The target is a muconolactone isomerase domain-containing protein from Tannerella, and the binder is a nanobody.

Target sequence: MTEYYLLECMIPDELPDKQFVESTKALLSFSRLMKCPCRQVQGENYWLVELPADQYAFCEAINAFEAFCPLYQIAHSLQYYPVETCPIRVK

Starting nanobody: QVQLAETGGGLVQPGGARTLSCAASESNFSIIIMGWYRQAPGKPRELVAEIVNGRAANYGDSLKGRFTISRDNAANTVNLQMNNLAPEDTALYYCNAFILRGGEVDEYWGQGTQVTVSS

Backbone model:
């Protein structure tokens, strides 16, 4: 059984078409680069990104997405955070 | 393994029109972005058009208005309507897709279809 730490990403519907396409492509490309599986949920602009279960990889991934998302106007929030501690947060 | 099959290429007269189509070989996946790129001899590959989920489209510079991308989600097919073609539109046109299967994102390219605009 694999525990999943989820990052909810939302690409604003009000973005012009060019930016909407660019942000969607960037999220998919970044998810692939980070090897974080993703799913499109509820409408066409909401995404769940599955973060790694390994604590070091988890913290590295969440930090990377937090730096990445604002560059493309992607709103994000952590969802289903089952790990009681994260090495970066305990520090 | 997904395969993208392009159709609709060929020889066309200046001022003419042509529709390119691209179909994906399998249905056990979600296609998020489909689009077209082109490459003329000695030139870099460039974006022609791309579409997300059949609703939001992006076009290469100066191609909007002449070229229109549309998507048939039921058939996993993307179409590129090209109007008022000119010799500078002569290129190998490639279909491209970002595909989601089981949460994994992959990018696929077709083999390309040649469009040649000449009198």
């Amino acid at each position: 059984m694999t525990e999943y730490y989820l990052l909810e990403c939302m690409i604003p519907d009000e973005l012009p078409d060019k930016q909407f396409v660019e942000s969607t492509k960037a999220l998919l490309s970044f998810s692939r680069l980070m090897k974080c599986p993703c799913r499109q949920v509820q409408g066409e602009n909401y995404w769940l990104v599955e973060l790694p279960a390994d604590q070091y990889a988890f913290c590295e991934a969440i930090n990377a997405f937090e730096a990445f998302c604002p560059l493309y106007q992607i709103a994000h929030s952590l969802q289903y955070y089952p790990v009681e501690t994260c090495p970066i947060r305990v520090k | 393994q997904v395969q993208l099959a392009e159709t609709g290429g060929g020889l066309v007269q200046p001022g003419g029109a042509r529709t390119l189509s691209c179909a994906a070989s399998e249905s056990n996946f979600s296609i998020i972005i489909m689009g077209w790129y082109r490459q003329a001899p000695g030139k870099p590959r460039e974006l022609v058009a791309e579409i997300v989920n059949g609703r939001a489209a992006n076009y290469g510079d100066s191609l909007k208005g002449r070229f229109t991308i549309s998507r048939d989600n039921a058939a996993n097919t993307v179409n590129l309507q090209m109007n008022n073609l000119a010799p500078e539109d002569t290129a190998l046109y490639y279909c491209n897709a970002f595909i989601l299967r089981g949460g994994e994102v992959d990018e696929y390219w077709g083999q390309g279809t040649q469009v040649t605009v000449s009198s």

The site runs along a helical stretch of the target, where nonpolar Phe20, Val21 and Leu28 lie among Asp17, Lys18, Thr24, Lys25 and Arg32. Neighboring loops and strands add Lys35 through Cys38, Gln40, Glu44 and Trp47. Numbering is sequential along each chain and follows no antibody scheme. All structures and outcomes here are computed predictions, with no binding measured.

What happens with Ile32Leu + Gly103Asp? In the starting nanobody, our first parent, Ile32 of CDR1 rests against the target's Leu28 and Trp47, and Gly103 of CDR3 forms a backbone-to-backbone hydrogen bond with its Cys38. The pair is predicted to be severely damaging. No reliable binding pose emerges, so contacts cannot tell us which mutation is responsible.

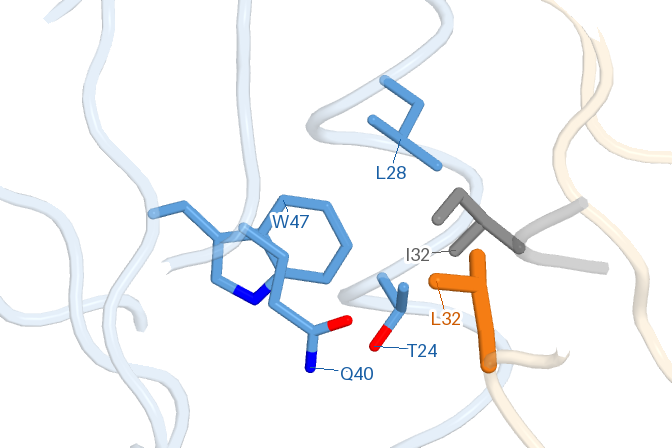
Ile32Leu near target Leu28 and Trp47, with the old side chain gray, the new one orange and target residues blue. Only one of the repeated predictions is pictured each time, with dashes for its possible hydrogen bonds; the text goes by what most predictions agree on, which may be fewer bonds.

How does Ile33Met + Val105Thr fare, given that Ile33 in CDR1 touches the target's Thr24, Lys25 and Leu28, and Val105 in CDR3 its Leu28 and Arg32? This candidate ranks lower. Met33 trades Leu28 for Val21, while Thr105 keeps Leu28 and makes a backbone hydrogen bond to Arg32. The binder's Phe98 also leaves Leu28. Poorer burial of that leucine may outweigh a new salt bridge from binder Asp106 to Arg32.

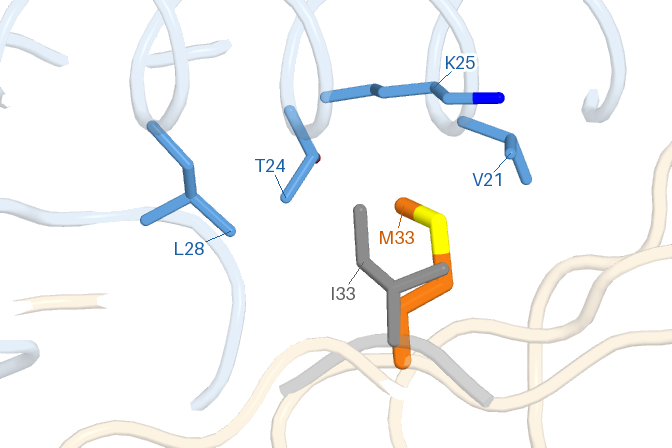
Ile33Met with target Val21, Thr24, Lys25 and Leu28.

What about Val52Ile + Leu100Tyr? Val52 in CDR2 sits against target Val21 and Thr24, and Leu100 in CDR3 against Cys38. Predicted affinity decreases sharply. Ile52 adds target Phe20, but Tyr100 only grazes Cys38 and Arg39, the Gly103 hydrogen bond disappears, and contacts with Leu28 and Arg32 thin out. The bulky ring may displace CDR3, though neither mutation is tested alone.

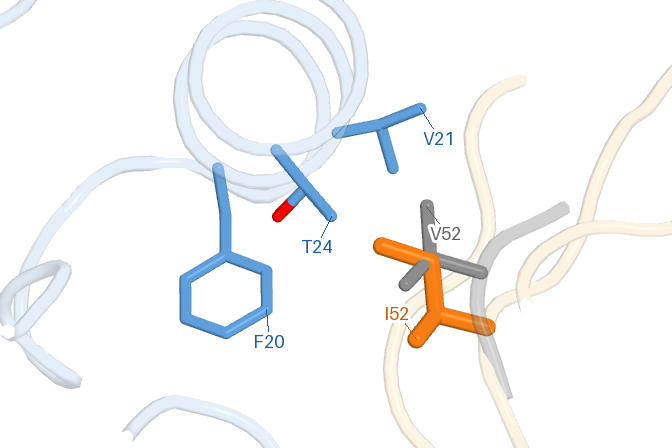
Val52Ile with target Phe20, Val21 and Thr24.

Glu50 in CDR2 touches the target's Val21 and forms a salt bridge with its Lys25. What does Glu50Gln do? It is expected to hurt. Gln50 hardly reaches either residue, although binder Asp106 again pairs with target Arg32. Glutamine has nearly the shape of glutamate without the charge, so the lost attraction to Lys25 is the likely cause.

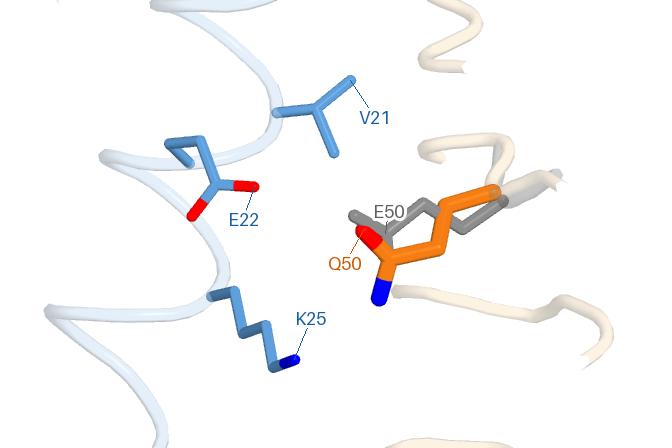
Glu50Gln with target Val21, Glu22 and Lys25.

What follows from Glu104Ile, at a CDR3 position with no lasting target contact? Predicted affinity increases, and this candidate becomes the parent. Ile104 brushes the target's Pro37. So light a contact explains little, but a nonpolar side chain plausibly suits the proline ring better than a carboxylate that prefers water.

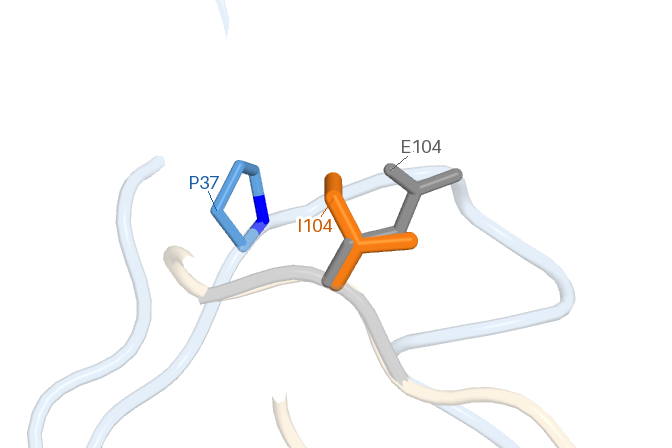
Glu104Ile beside target Pro37.

Where does Phe98Trp + Arg101Ser land? Both positions lie in CDR3, where Phe98 now leans on target Lys25 and Arg101 has no regular partner. The pair is predicted to be advantageous and is carried forward. Trp98 spans Lys25 and Leu28, and binder Leu100 moves from Cys38 onto Leu28 and Trp47. Fuller cover of this hydrophobic patch is a likely reason, although Ser101, also without a partner, could influence the loop's shape.

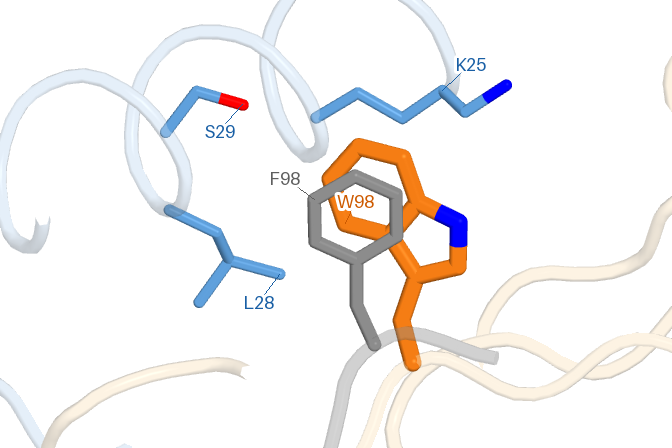
Phe98Trp with target Lys25, Leu28 and Ser29.

What would you expect of Val52Pro + Trp98Asp, when Val52 meets target Val21 and Thr24, and Trp98 covers Lys25 and Leu28? The candidate ranks far lower and cannot be placed on the target with confidence. Proline may distort CDR2, and aspartate replaces a broad ring with a small charged group; either could be enough.

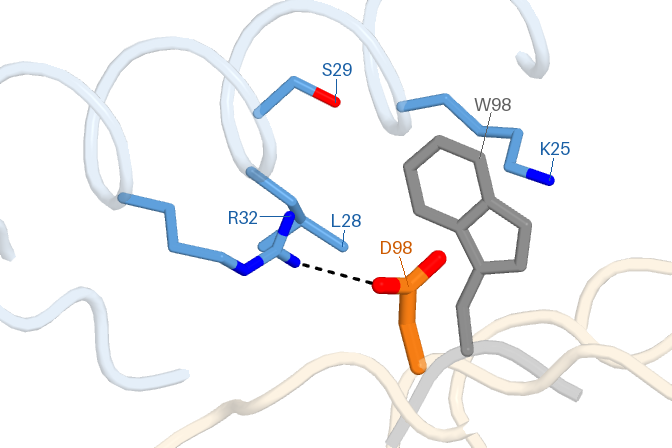
Trp98Asp with target Lys25, Leu28, Ser29 and Arg32.

And Ile33Arg + Gly54Ala? In this parent, Ile33 contacts only target Lys25, and Gly54 in CDR2 has no stable contact. The combination is predicted to be very harmful, leaving no dependable pose. An arginine beside Lys25 could bring both crowding and charge repulsion, though losing glycine's flexibility may also matter.

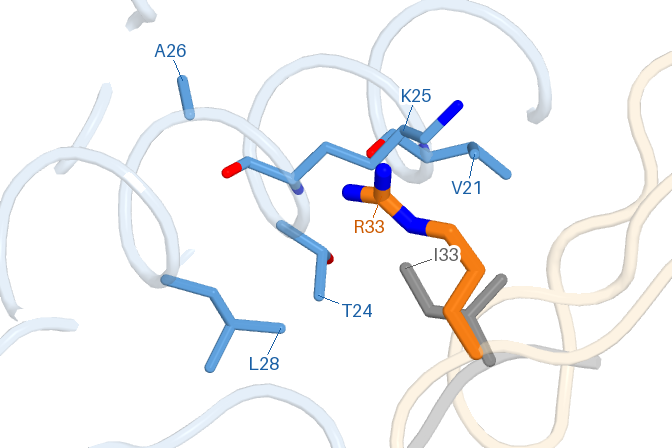
Ile33Arg overlaid on the parent's pose, with target Val21, Thr24, Lys25 and Leu28.

What comes of Val52Ala + Ile104Ala? Val52 lies against target Val21 and Thr24, while Ile104 has by now settled against Arg32 and Pro37. Predicted affinity decreases greatly. Ala52 just skims Val21, Ala104 loses its hold, and binder Ile32 leaves Leu28. Binder Arg55 finds target Leu15 and Asp17, but such gains apparently cannot replace the nonpolar surface removed.

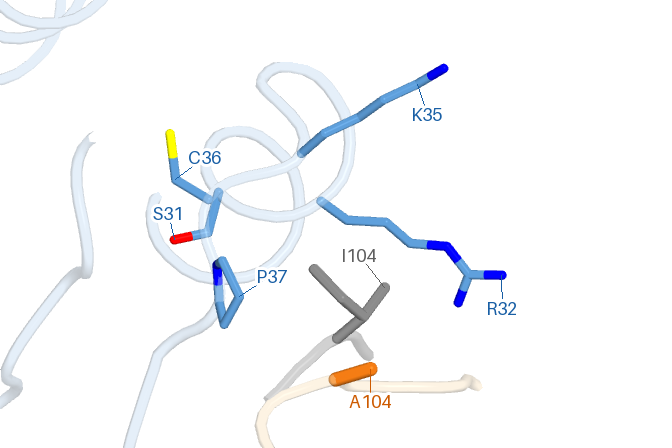
Ile104Ala with target Arg32, Lys35 and Pro37.

Asn58 in CDR2 lies against the target's Lys18 and Val21. How does Asn58Asp compare? It is predicted to be harmless but no advance, so the parent stays. Asp58 keeps only a faint touch on Lys18, with no salt bridge despite the opposite charges. Contacts elsewhere come and go, perhaps cancelling out.

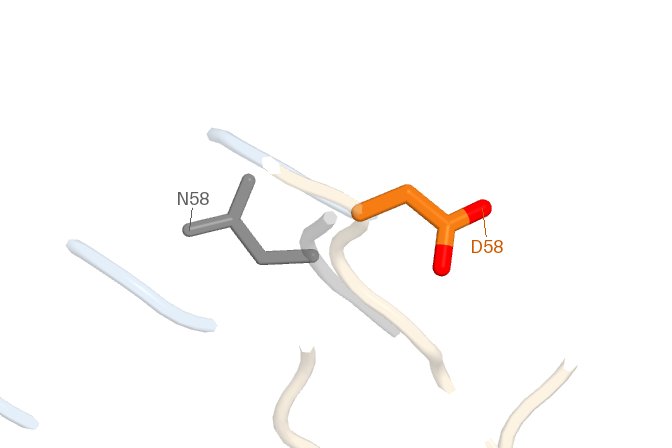
Asn58Asp with the parent overlaid on the new pose and no target residue near enough to draw.

What if the change is Asn58Ile + Trp98Leu, replacing the asparagine by target Lys18 and Val21 and the ring over Lys25 and Leu28? This is expected to hurt badly. Ile58 retains both partners, but Leu98 loses Leu28, and binder Glu50 slips off Val21. The smaller residue at 98 is the likelier culprit, although the pair does not isolate it.

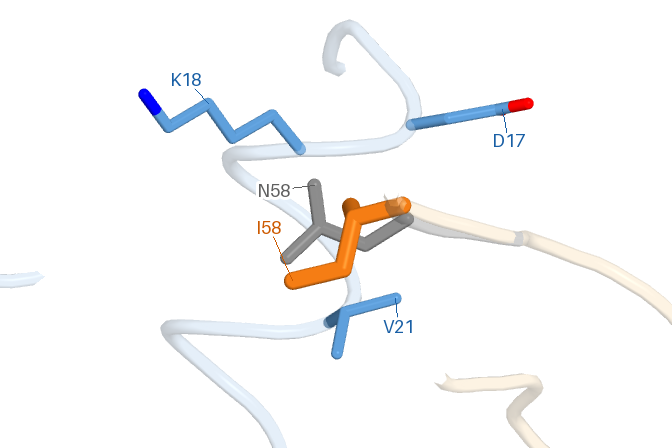
Asn58Ile with target Asp17, Lys18 and Val21.

How about Ala57Ser + Asp106Gly? Ala57 in CDR2 makes a backbone hydrogen bond to target Asp17, and Asp106 in CDR3 now has a salt bridge with Arg32. The candidate ranks lower. Both interactions vanish: Ser57 merely brushes Asp17, Lys18 and Val21, and Gly106 has no partner. Binder Ile104 also lets go of Arg32 and Pro37, suggesting that CDR3 sits less securely.

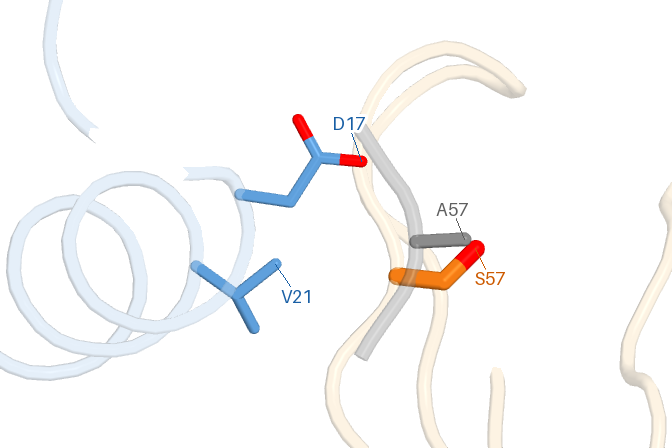
Ala57Ser with target Asp17 and Val21.

What is the effect of Arg55Gly + Ile104Leu? Arg55 in CDR2 forms a salt bridge with target Asp13 and touches Glu44, while Ile104 meets Arg32 and Pro37. The pair is predicted to be helpful and gives the new parent. Gly55 makes no lasting contact and binder Asn53 leaves Glu44, but Leu104 adds target Lys35 and binder Val52 reaches Phe20. Improved packing may outweigh the lost salt bridge, with either mutation possibly contributing.

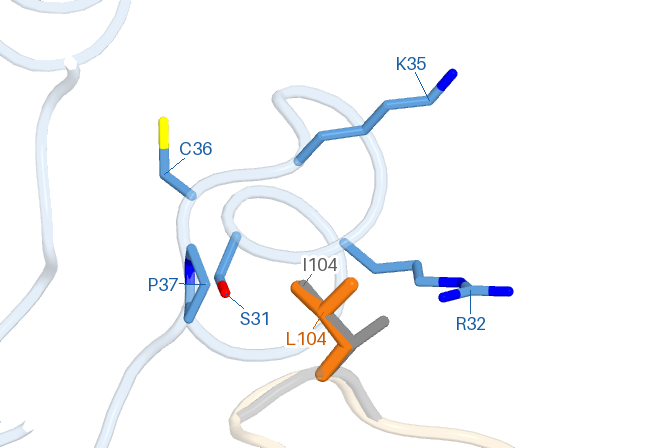
Ile104Leu with target Arg32, Lys35, Cys36 and Pro37.

Ile32 contacts target Leu28 and Trp47, and Ala56 in CDR2 contacts Asp17 and Phe20. Which way does Ile32Leu + Ala56Tyr go? Predicted affinity decreases. Both new residues keep the same partners, yet binder Val52 loses Phe20 and Thr24, and binder Leu100 loses Leu28. The altered shapes may hold their neighbors away from the helix.

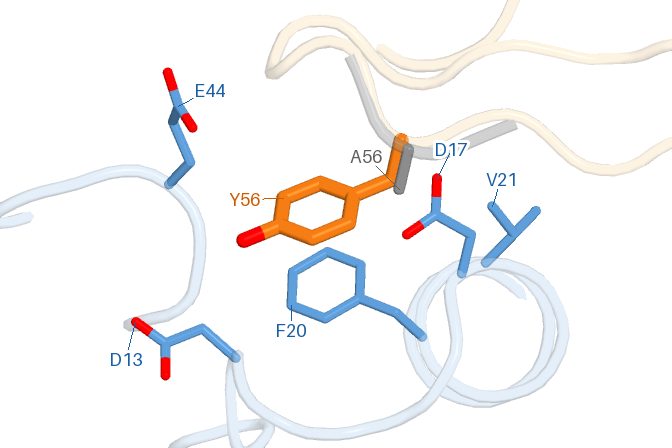
Ala56Tyr with target Asp17, Phe20, Val21 and Glu44.

What does Asn58Pro do where the asparagine meets target Lys18 and Val21? It is predicted to be tolerated, ranking about level with the parent, which is retained. Pro58 keeps both contacts and adds Asp17, while binder Glu50 and Val52 lose packing against Lys25 and Thr24, respectively. The asparagine itself seems dispensable.

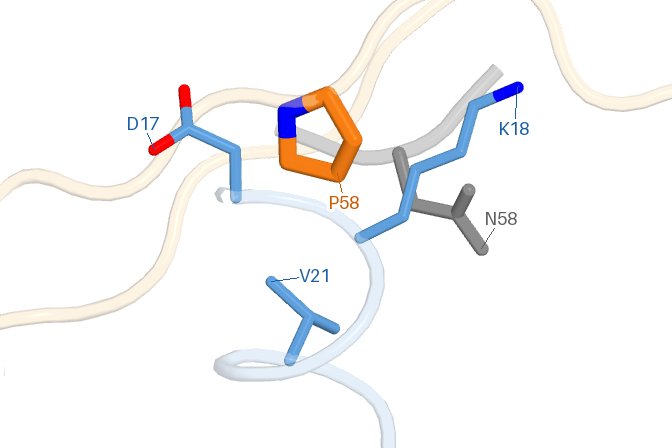
Asn58Pro with target Asp17, Lys18 and Val21.

How would you rank Ser30Asp + Leu104Phe? Ser30 in CDR1 has no consistent contact, and Leu104 touches target Arg32, Lys35 and Pro37. Predicted affinity is essentially unchanged, and neither mutation is kept. Phe104 adds Cys36, while binder Leu100 exchanges Leu28 for Cys38. There appears to be room for a ring here, with no evident reward.

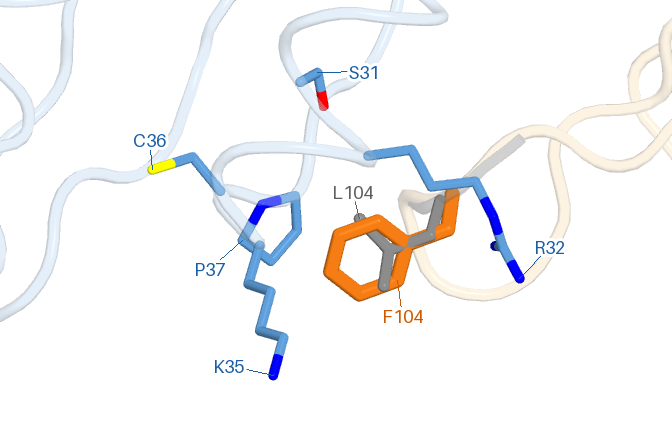
Leu104Phe with target Arg32, Lys35, Cys36 and Pro37.

What of Ile33Leu + Gly103Leu, with Ile33 against target Lys25 and Gly103 bonded to the backbone of Cys38? The pair is predicted to be harmful. Both interactions survive, and Leu103 adds target Pro37 and Ile88. However, binder Trp98 shifts from Lys25 toward Ser29 and Arg32, and CDR2 loses Ala56's contact with Phe20 and Ala57's bond to Asp17. Added bulk at one edge may tilt the nanobody away at the other.

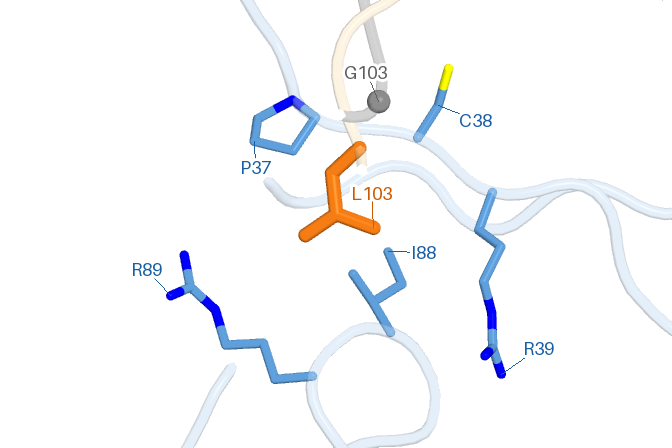
Gly103Leu with target Pro37, Cys38 and Ile88.

The best design overall is therefore the parent carrying Arg55Gly + Phe98Trp + Arg101Ser + Glu104Leu. It ranks far higher than the start, and its interface is predicted with confidence.

Final nanobody: QVQLAETGGGLVQPGGARTLSCAASESNFSIIIMGWYRQAPGKPRELVAEIVNGGAANYGDSLKGRFTISRDNAANTVNLQMNNLAPEDTALYYCNAWILSGGLVDEYWGQGTQVTVSS

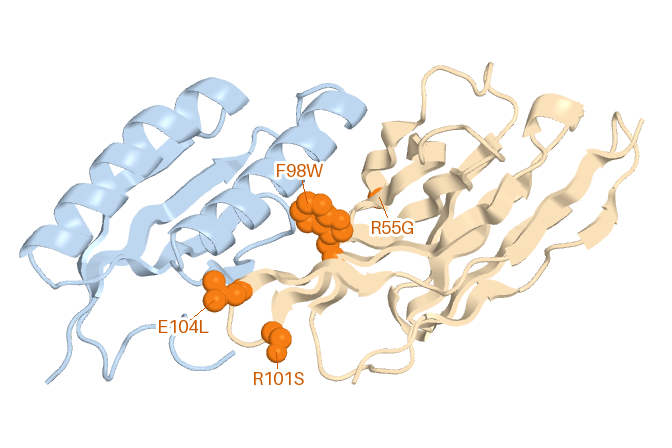
The final complex, with the target pale blue, the binder pale orange and side chains that differ from the start as orange spheres.

What, then, does this target want? The predictions favor hydrophobic cover for its Leu28, supplied by the binder's Ile32, Trp98, Leu100 and Val105, with Ile32 and Leu100 also reaching Trp47. They favor a large aromatic residue at binder position 98, a compact valine at 52 against target Phe20, Val21 and Thr24, and a sizeable nonpolar residue at 104 beside target Pro37. Among polar contacts, the clearest case is a negative charge at binder position 50 facing Lys25. The favored design also keeps Asp106 paired with target Arg32, and backbone hydrogen bonds from Ala57 and Gly103 to target Asp17 and Cys38.

Binder position 58 is permissive, and the arginines at 55 and 101 can go. The predictions argue against neutralizing Glu50 and, less certainly because these mutations come in pairs, against shrinking 98, 104 or 106, replacing Ile32, Ile33 or Val52, or adding bulk at 56, 100 or 103. Overall, they favor side chains that add contact while leaving both CDR2 and CDR3 seated on the target.